# A nanobody against a Pseudomonas PqqD family chaperone

A phenylalanine projects from one of the target's helices, amid aliphatic side chains and close to an aspartate and an exposed strand edge. This site belongs to a lasso peptide biosynthesis PqqD family chaperone from Pseudomonas, and the binder is a nanobody.

Target sequence: MSEITLSTHLSRVPDLIATEMDGDLVMMSIEKGQYFGIGGIGSRVWTLLETPMSIADLARIILQEYEVDEVTCQADLLTFAQDLLDHGVVRAS

Starting nanobody: DVQLQASGGGSVQAGGSLRLSCVASQNILIFNTMGWYRQVPGSQRERVALIDYDRPEYAGSVEGRFTISRDNAKNSIYLQMNNLKPEDSAVYYCRAVASRIYWGQGTQVTVSS

In silico complex, binder last:
């Protein structure tokens, strides 16, 4: 059961171990002991999260920068955000 | 877990064409990156092409000859390989960055002169 919505704010978890591989970011959550790989548009989302941001605002920026349809962008972003939460690399508020 | 199945390899003469396919076992998000890598025995895998949603990127050695494409409805990416050269001979691997880095088992491409 996912409780996140477009109004949910995400922020980066501190204390991540990170390395770059072929332009992709590979992170390990010390808390979860799991690897998480981010590349492409996902890396842009990660960059935007240098400042806490709502999923709606993230989607808005991605829609301005990429030619994706709004419904697909929002749906996939919610799934992606849940993946980030599950791997302990972001927090929700 | 995501499983990636690469196919479409084979033997061709120099100048020929092949089309590789990679099917993911799960839906791949627009935020997830996919690509093709290749490896010859005794060398590290090298990146051939990436696709970031609909924005491709190519290694210089294949630019203009190879085309990567993505079909989200089929959870698939493709590599159209034209004007093949003997130095393109390798095992080609599909790779996805979807929470984790996933690799396919690879498909052999052999180009004879």
């Amino acid at each position: 059961m996912s409780e996140i919505t477009l109004s949910t704010h995400l922020s980066r978890v501190p204390d991540l171990i990170a390395t770059e591989m072929d332009g992709d970011l590979v992170m390990m959550s010390i808390e979860k002991g799991q690897y998480f790989g981010i590349g492409g548009i996902g890396s842009r989302v990660w960059t935007l999260l240098e400042t806490p941001m709502s999923i709606a605002d993230l989607a808005r920026i991605i829609l301005q920068e990429y030619e994706v349809d709004e419904v697909t962008c929002q749906a996939d972003l919610l799934t992606f955000a849940q993946d980030l939460l599950d791997h302990g690399v972001v927090r929700a508020s | 877990d995501v499983q990636l199945q690469a196919s479409g390899g084979g033997s061709v003469q120099a100048g020929g064409s092949l089309r590789l396919s990679c099917v993911a076992s799960q839906n791949i998000l627009i935020f997830n990156t996919m690509g093709w890598y290749r490896q010859v025995p005794g060398s590290q895998r090298e990146r051939v092409a990436l696709i970031d949603y609909d924005r491709p990127e190519y290694a210089g050695s294949v630019e203009g000859r190879f085309t990567i494409s993505r079909d989200n409805a089929k959870n698939s990416i493709y590599l159209q390989m034209n004007n093949l050269k003997p130095e393109d001979s390798a095992v080609y691997y599909c790779r996805a960055v979807a929470s984790r880095i996933y690799w396919g088992q690879g498909t052999q491409v052999t180009v004879s002169s």

Every structure and outcome here is a computational prediction, plausible perhaps, but never measured. Each mutant is compared with the parent sequence, meaning the best design so far. Changes are always in the binder, and numbering is sequential along each chain, not by an antibody scheme.

## The helical patch and its borders

Problem: The binder's Phe31, in CDR1, nestles among the target's Ile41, Gly42, Val45, Ile62, Asp76, Leu77 and Phe80. Its Arg100, in CDR3, grazes the target's Gln34, Tyr35 and Gly37. What do Phe31Lys and Arg100Met do?

Solution: The mutant ranks far worse and cannot be placed reliably on the target. A charge in a hydrophobic hollow is the likely problem, though neither change is tested alone.

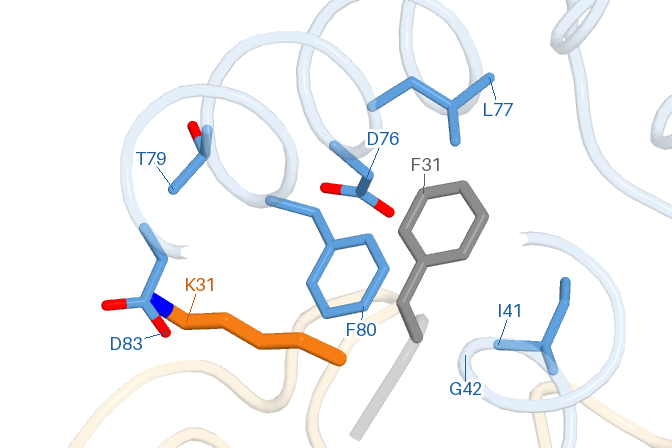
Phe31Lys near the target's Ile41, Leu77 and Phe80, with the old side chain gray, the new one orange and target residues blue. These views use one predicted model apiece and draw its polar contacts as dashes; the text goes by what most predictions agree on, which may be fewer bonds.

Problem: The binder's Tyr53, in CDR2, touches the target's Ile41 and Val68 and hydrogen-bonds to its Glu67 backbone. What if Tyr53Glu accompanies Phe31Tyr in the hollow?

Solution: The modelled interaction gets much weaker, with no dependable arrangement. Burying a hydroxyl may be costly, as may replacing a ring with a carboxylate beside nonpolar residues.

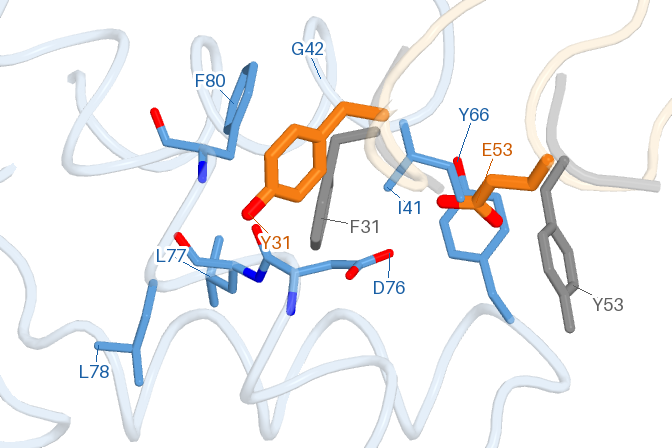
Phe31Tyr and Tyr53Glu, laid onto the parent's pose, near the target's Ile41, Tyr66 and Phe80.

Problem: The binder's Asp52 touches the target's Gly40 and hydrogen-bonds to its Ile41 backbone. In CDR3, Ser99 rests against the target's Phe36 and pairs backbones with its Gly37. How do Asp52Asn and Ser99Arg fare?

Solution: The ranking is about the same, so the parent sequence stays. Asn52 loses the hydrogen bond, while Arg99 keeps serine's contacts and also reaches the target's Asp83 and His87. Both changes may be mild, or they may cancel.

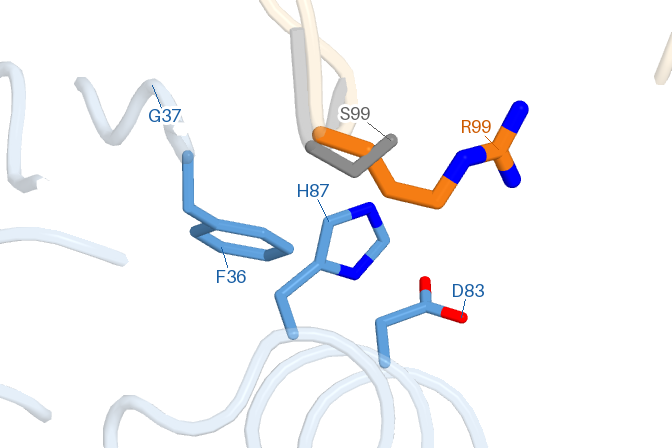
Ser99Arg with the target's Phe36, Gly37, Asp83 and His87.

Problem: The binder's Val97, in CDR3, lies against the target's strand at Gly37 and Ile38. What follows from Val97Gln with Asp52Val, at the hydrogen bond to the target's Ile41?

Solution: This pair is expected to reduce affinity greatly, and the docking becomes uncertain. Valine cannot make aspartate's hydrogen bond, and glutamine may be too long or polar for the strand.

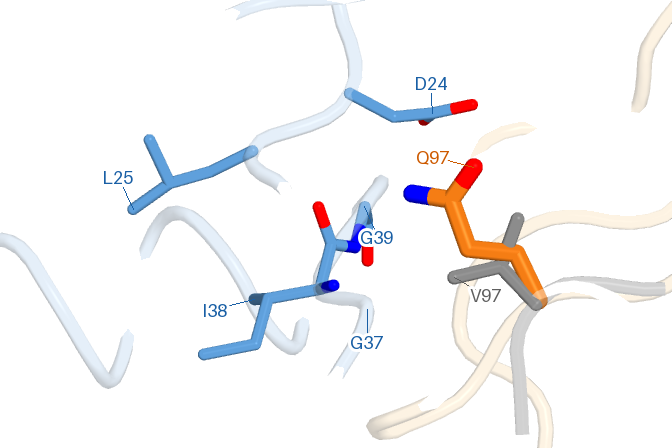
Val97Gln, laid onto the parent's pose, near the target's Leu25, Gly37 and Ile38.

Problem: The binder's Ile30 touches the target's Val68, Cys73 and Asp76, with a backbone hydrogen bond to the last. What happens with Ile30Thr and, in the adjacent hollow, Phe31Arg?

Solution: The mutant ranks much worse, with no trustworthy placement. Arginine probably suits the hollow as poorly as lysine, and threonine offers less nonpolar surface.

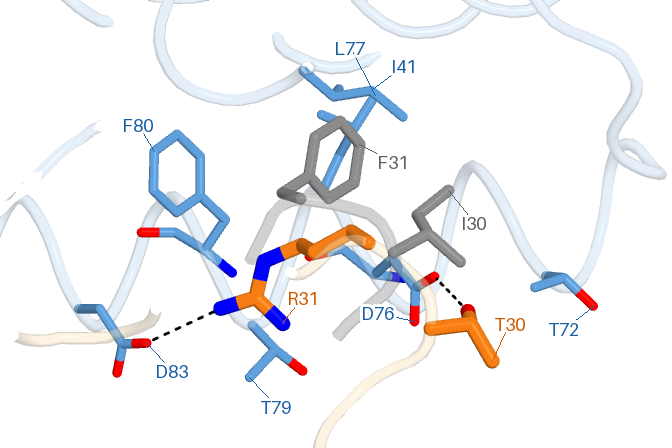
Phe31Arg and Ile30Thr near the target's Ile41, Asp76 and Phe80.

Problem: What about Ile30Pro, at the same helical contact, with Arg100Gln, where arginine skims the target's strand?

Solution: The modelled interaction gets much stronger, and this becomes the parent sequence. Pro30 touches only the target's Asp76, without the hydrogen bond, and Gln100 stays peripheral. The binder's Leu29 shifts from the target's Asp76 to Asp83, and its Phe31 loses the target's Gly42 and Ile62. Its Asp52 gains contact with the target's Ile41 and a hydrogen bond to Tyr66. Proline restricts the backbone and may hold CDR1 in a favorable shape, although Gln100 could contribute.

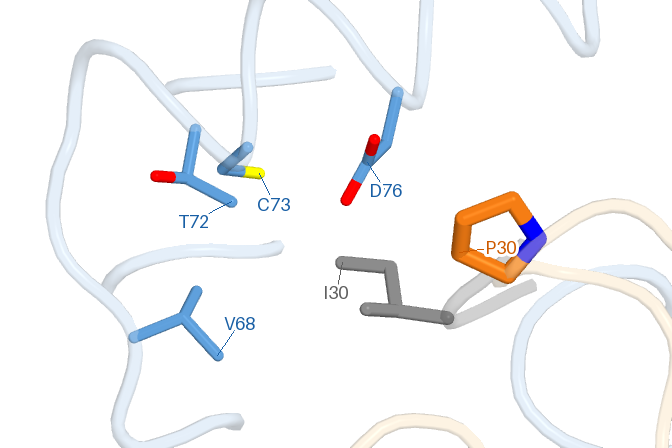
Ile30Pro with the target's Val68, Thr72, Cys73 and Asp76.

## The target's loops and strand edge

Problem: The binder's Thr33 hydrogen-bonds to the target's Gly39 backbone, and its Arg55 leans on the target's Tyr66. What do Thr33Leu and Arg55Lys do?

Solution: The mutant ranks better, and both changes carry forward. Leu33 rests against Gly39, while Lys55 keeps the Tyr66 contact and hydrogen-bonds to the target's Glu65 backbone. Either nonpolar cover for the glycine or the added bond could explain the gain.

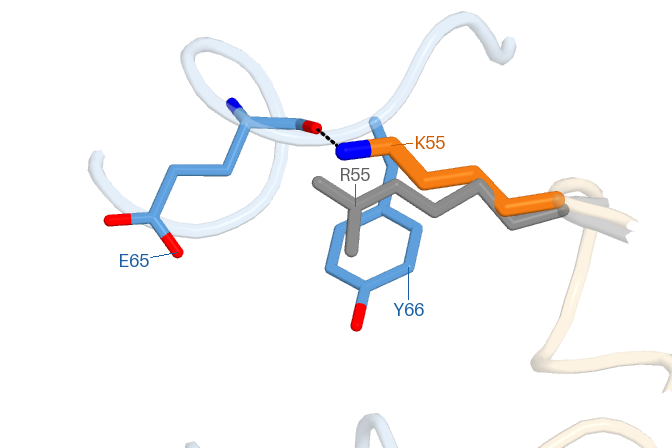
Arg55Lys with the target's Glu65 and Tyr66.

Problem: The binder's Tyr53 now touches the target's Ile41, Tyr66 and Val68 and hydrogen-bonds to its Asp76. The binder's Ala98 pairs backbones with the target's Gly37. How do Tyr53His and Ala98Ile fare?

Solution: Predicted affinity falls sharply, and no reliable complex emerges. Histidine may be too short to reach Asp76, and isoleucine may crowd the strand.

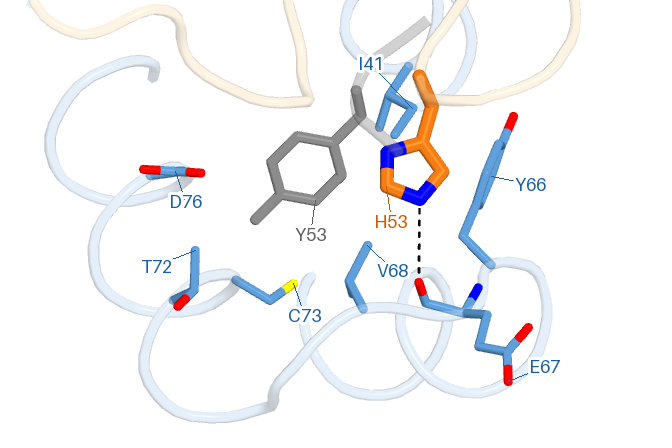
Tyr53His near the target's Ile41, Tyr66, Val68 and Asp76.

Problem: The binder's Asp54 meets the target's Tyr66, Glu67 and Val68, hydrogen-bonding to the Glu67 backbone. Its Arg95 forms a salt bridge with the target's Asp24. What comes of Asp54Arg and Arg95Tyr?

Solution: The pair is expected to enhance affinity and joins the parent sequence. Arg54 touches only Val68, Tyr95 brushes the target's Leu25, and the binder's Val97 now meets Leu25 too. With the hydrogen bond and salt bridge gone, the contacts hardly explain the gain, though removing a negative charge near Glu67 may help.

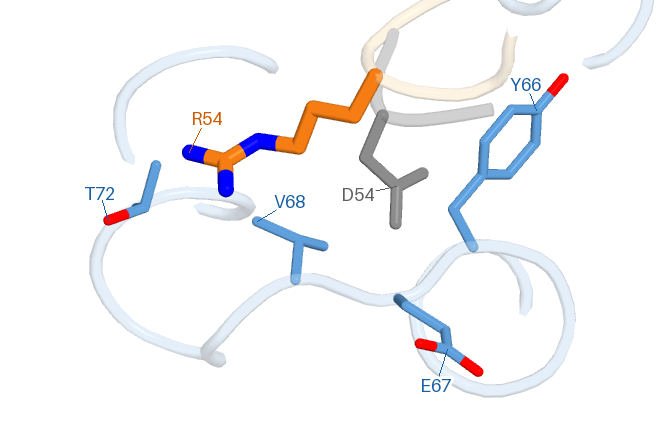
Asp54Arg with the target's Tyr66, Glu67 and Val68.

## Where the three CDRs meet the target

Problem: The binder's Pro30 sits against the target's Asp76, and its Asn32 just reaches the target's Phe80. What do Pro30Thr and Asn32Arg do?

Solution: The mutant ranks far worse, and its position is unresolved. Threonine may loosen the loop, or arginine may not fit.

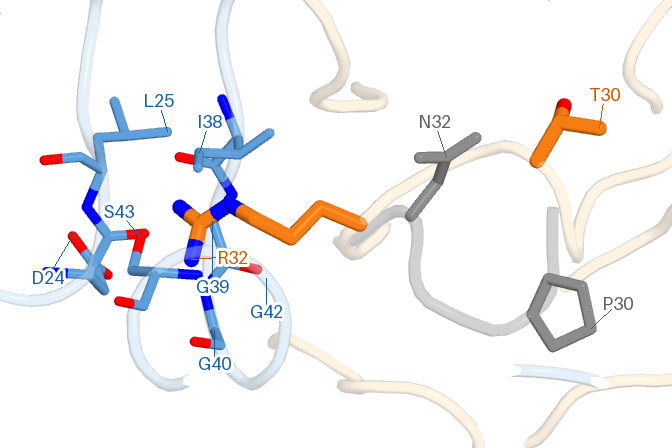
Pro30Thr and Asn32Arg, laid onto the parent's pose, with the target's Ile38, Gly39 and Gly40.

Problem: The binder's Phe31 contacts the target's Ile41, Val45, Asp76, Leu77 and Phe80, and its Val97 contacts the target's Leu25, Gly37 and Ile38. What is the effect of Phe31Met with Val97Tyr?

Solution: The modelled interaction gets much weaker. Met31 loses Val45 but keeps the rest, and Tyr97 has the same neighbors as valine. Methionine may fill the hollow less well than a rigid ring, though tyrosine's bulk could also matter.

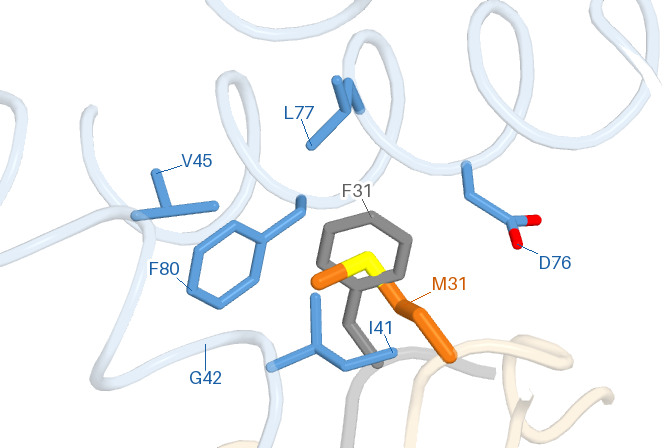
Phe31Met among the target's Ile41, Val45, Leu77 and Phe80.

Problem: The binder's Asp52 hydrogen-bonds to the target's Ile41 backbone and Tyr66, and its Tyr53 to the target's Asp76. How do Asp52Val and Tyr53Ile fare?

Solution: A large loss of affinity is predicted, with no convincing fit. Neither aliphatic side chain can supply those bonds, which is a likely cause.

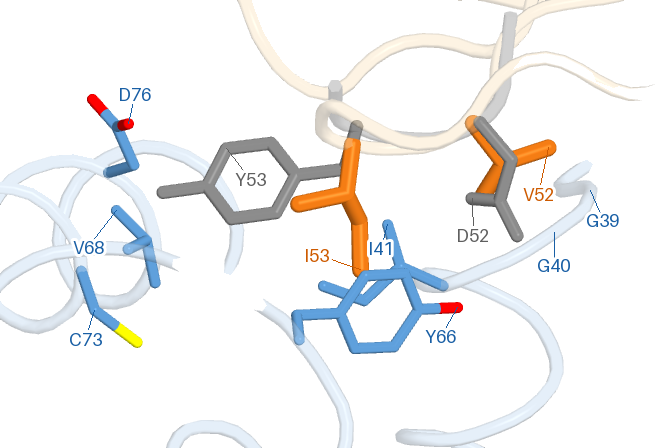
Tyr53Ile and Asp52Val, laid onto the parent's pose, near the target's Ile41, Tyr66 and Asp76.

Problem: What happens with Pro30Ser, where proline meets the target's Asp76, and Val97Leu, where valine meets its Leu25, Gly37 and Ile38?

Solution: This mutant ranks much worse and cannot be docked with confidence. Serine presumably makes CDR1 more flexible, and leucine may be too large against the strand.

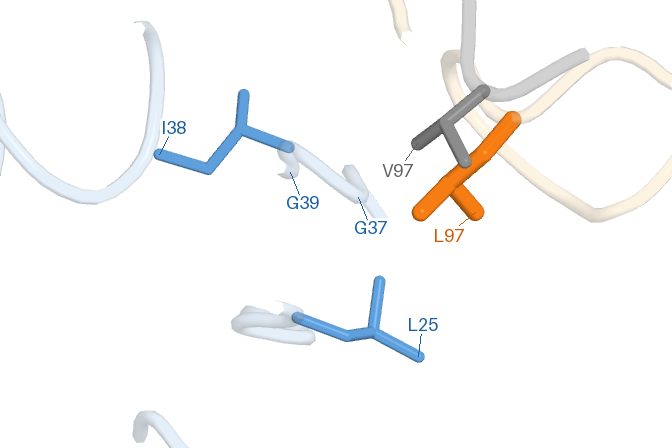
Val97Leu with the target's Leu25, Gly37 and Ile38.

Problem: Pro30Ile restores the starting residue beside the target's Asp76, while Ser99Gly removes a side chain touching the target's Phe36 and His87. What results?

Solution: The modelled interaction weakens greatly. Ile30 regains its original contacts, and the binder's Leu29 returns from the target's Asp83 to Asp76. The binder's Asp52 loses its hydrogen bonds, and Gly99 keeps only the backbone pairing. This fits the idea that proline organizes the wider interface, but glycine may share the blame.

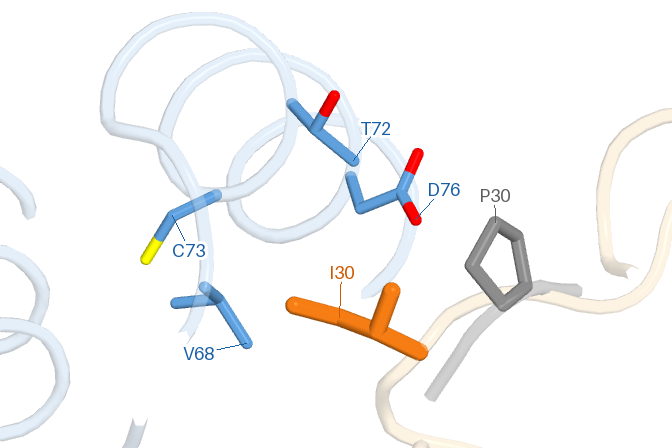
Pro30Ile with the target's Val68, Cys73 and Asp76.

## CDR2 and its neighbors

Problem: The binder's Tyr53 spans the target's Ile41, Tyr66, Val68 and Asp76, while its Ser99 meets the target's Phe36, Gly37 and His87. What do Tyr53Gln and Ser99Gln do?

Solution: The mutant ranks far worse, leaving its contacts uncertain. Losing the ring is the likelier cause, since an earlier mutant accommodates a long arginine at position 99.

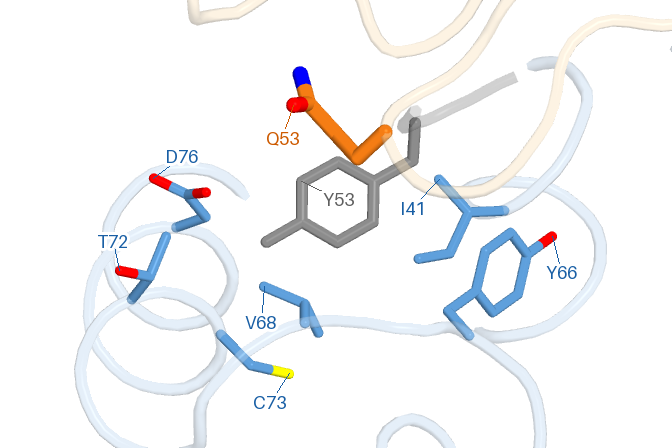
Tyr53Gln, laid onto the parent's pose, near the target's Ile41, Tyr66, Val68 and Asp76.

Problem: The binder's Asp52 engages the target's Gly40, Ile41 and Tyr66, and its Arg54 touches the target's Val68. How do Asp52Met and Arg54Met fare?

Solution: They are expected to reduce affinity greatly, and no clear binding mode appears. Lost hydrogen bonds at position 52 probably matter, and perhaps the lost charge at 54.

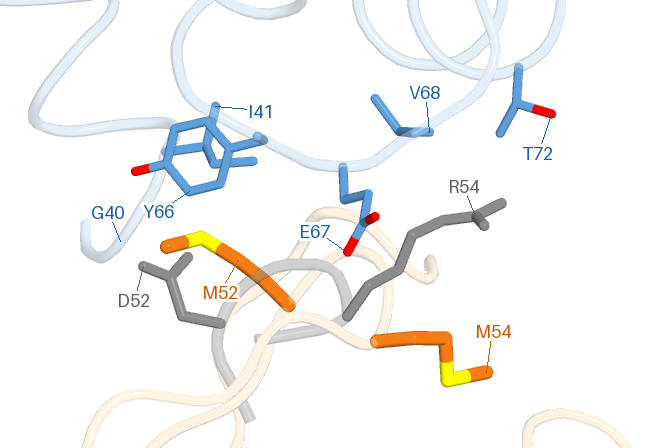
Asp52Met and Arg54Met near the target's Gly40, Ile41, Tyr66 and Val68.

Problem: What follows from Phe31Asn, in the hollow by the target's Phe80, and Asp52Trp, at the hydrogen bonds to its Ile41 and Tyr66?

Solution: The modelled interaction gets far weaker, without a credible placement. Asparagine is probably too small and polar for the hollow, and tryptophan too bulky for aspartate's place.

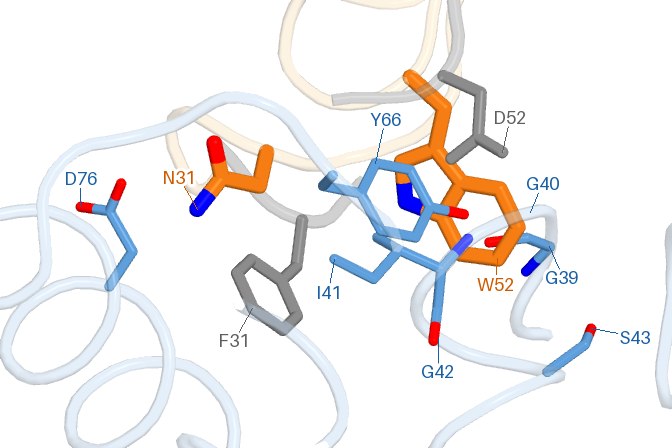
Asp52Trp and Phe31Asn, laid onto the parent's pose, near the target's Gly40, Ile41, Tyr66 and Asp76.

## The whole interface

The best design carries Ile30Pro, Thr33Leu, Asp54Arg, Arg55Lys, Arg95Tyr and Arg100Gln. It ranks far better than the start, and its interface is predicted with confidence.

Final nanobody: DVQLQASGGGSVQAGGSLRLSCVASQNILPFNLMGWYRQVPGSQRERVALIDYRKPEYAGSVEGRFTISRDNAKNSIYLQMNNLKPEDSAVYYCYAVASQIYWGQGTQVTVSS

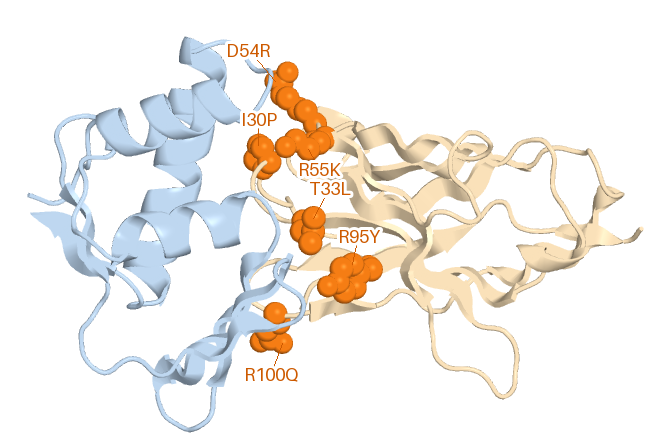
The final complex, with the target pale blue, the binder pale orange and side chains that differ from the start as orange spheres.

Because the changes come in pairs, preferences at single positions are inferences. The predictions favor a binder with Phe31 in the hydrophobic hollow and a rigid Pro30 beside it. In CDR2 they favor Tyr53, whose ring meets the target's Ile41 and Val68 while it hydrogen-bonds to Asp76, and a small polar residue at 52, with aspartate bonding to the target's Ile41 backbone and Tyr66.

Along the strand, they favor a compact Val97 and backbone pairing from binder position 99 to the target's Gly37. The rim appears more adaptable, accepting Leu33, Tyr95 and basic residues at 54 and 55 near the target's glutamates. The predictions argue against charged, polar or slimmer replacements for Phe31, hydrophobic residues at 52, replacing Pro30 or Tyr53, and extra bulk at 97.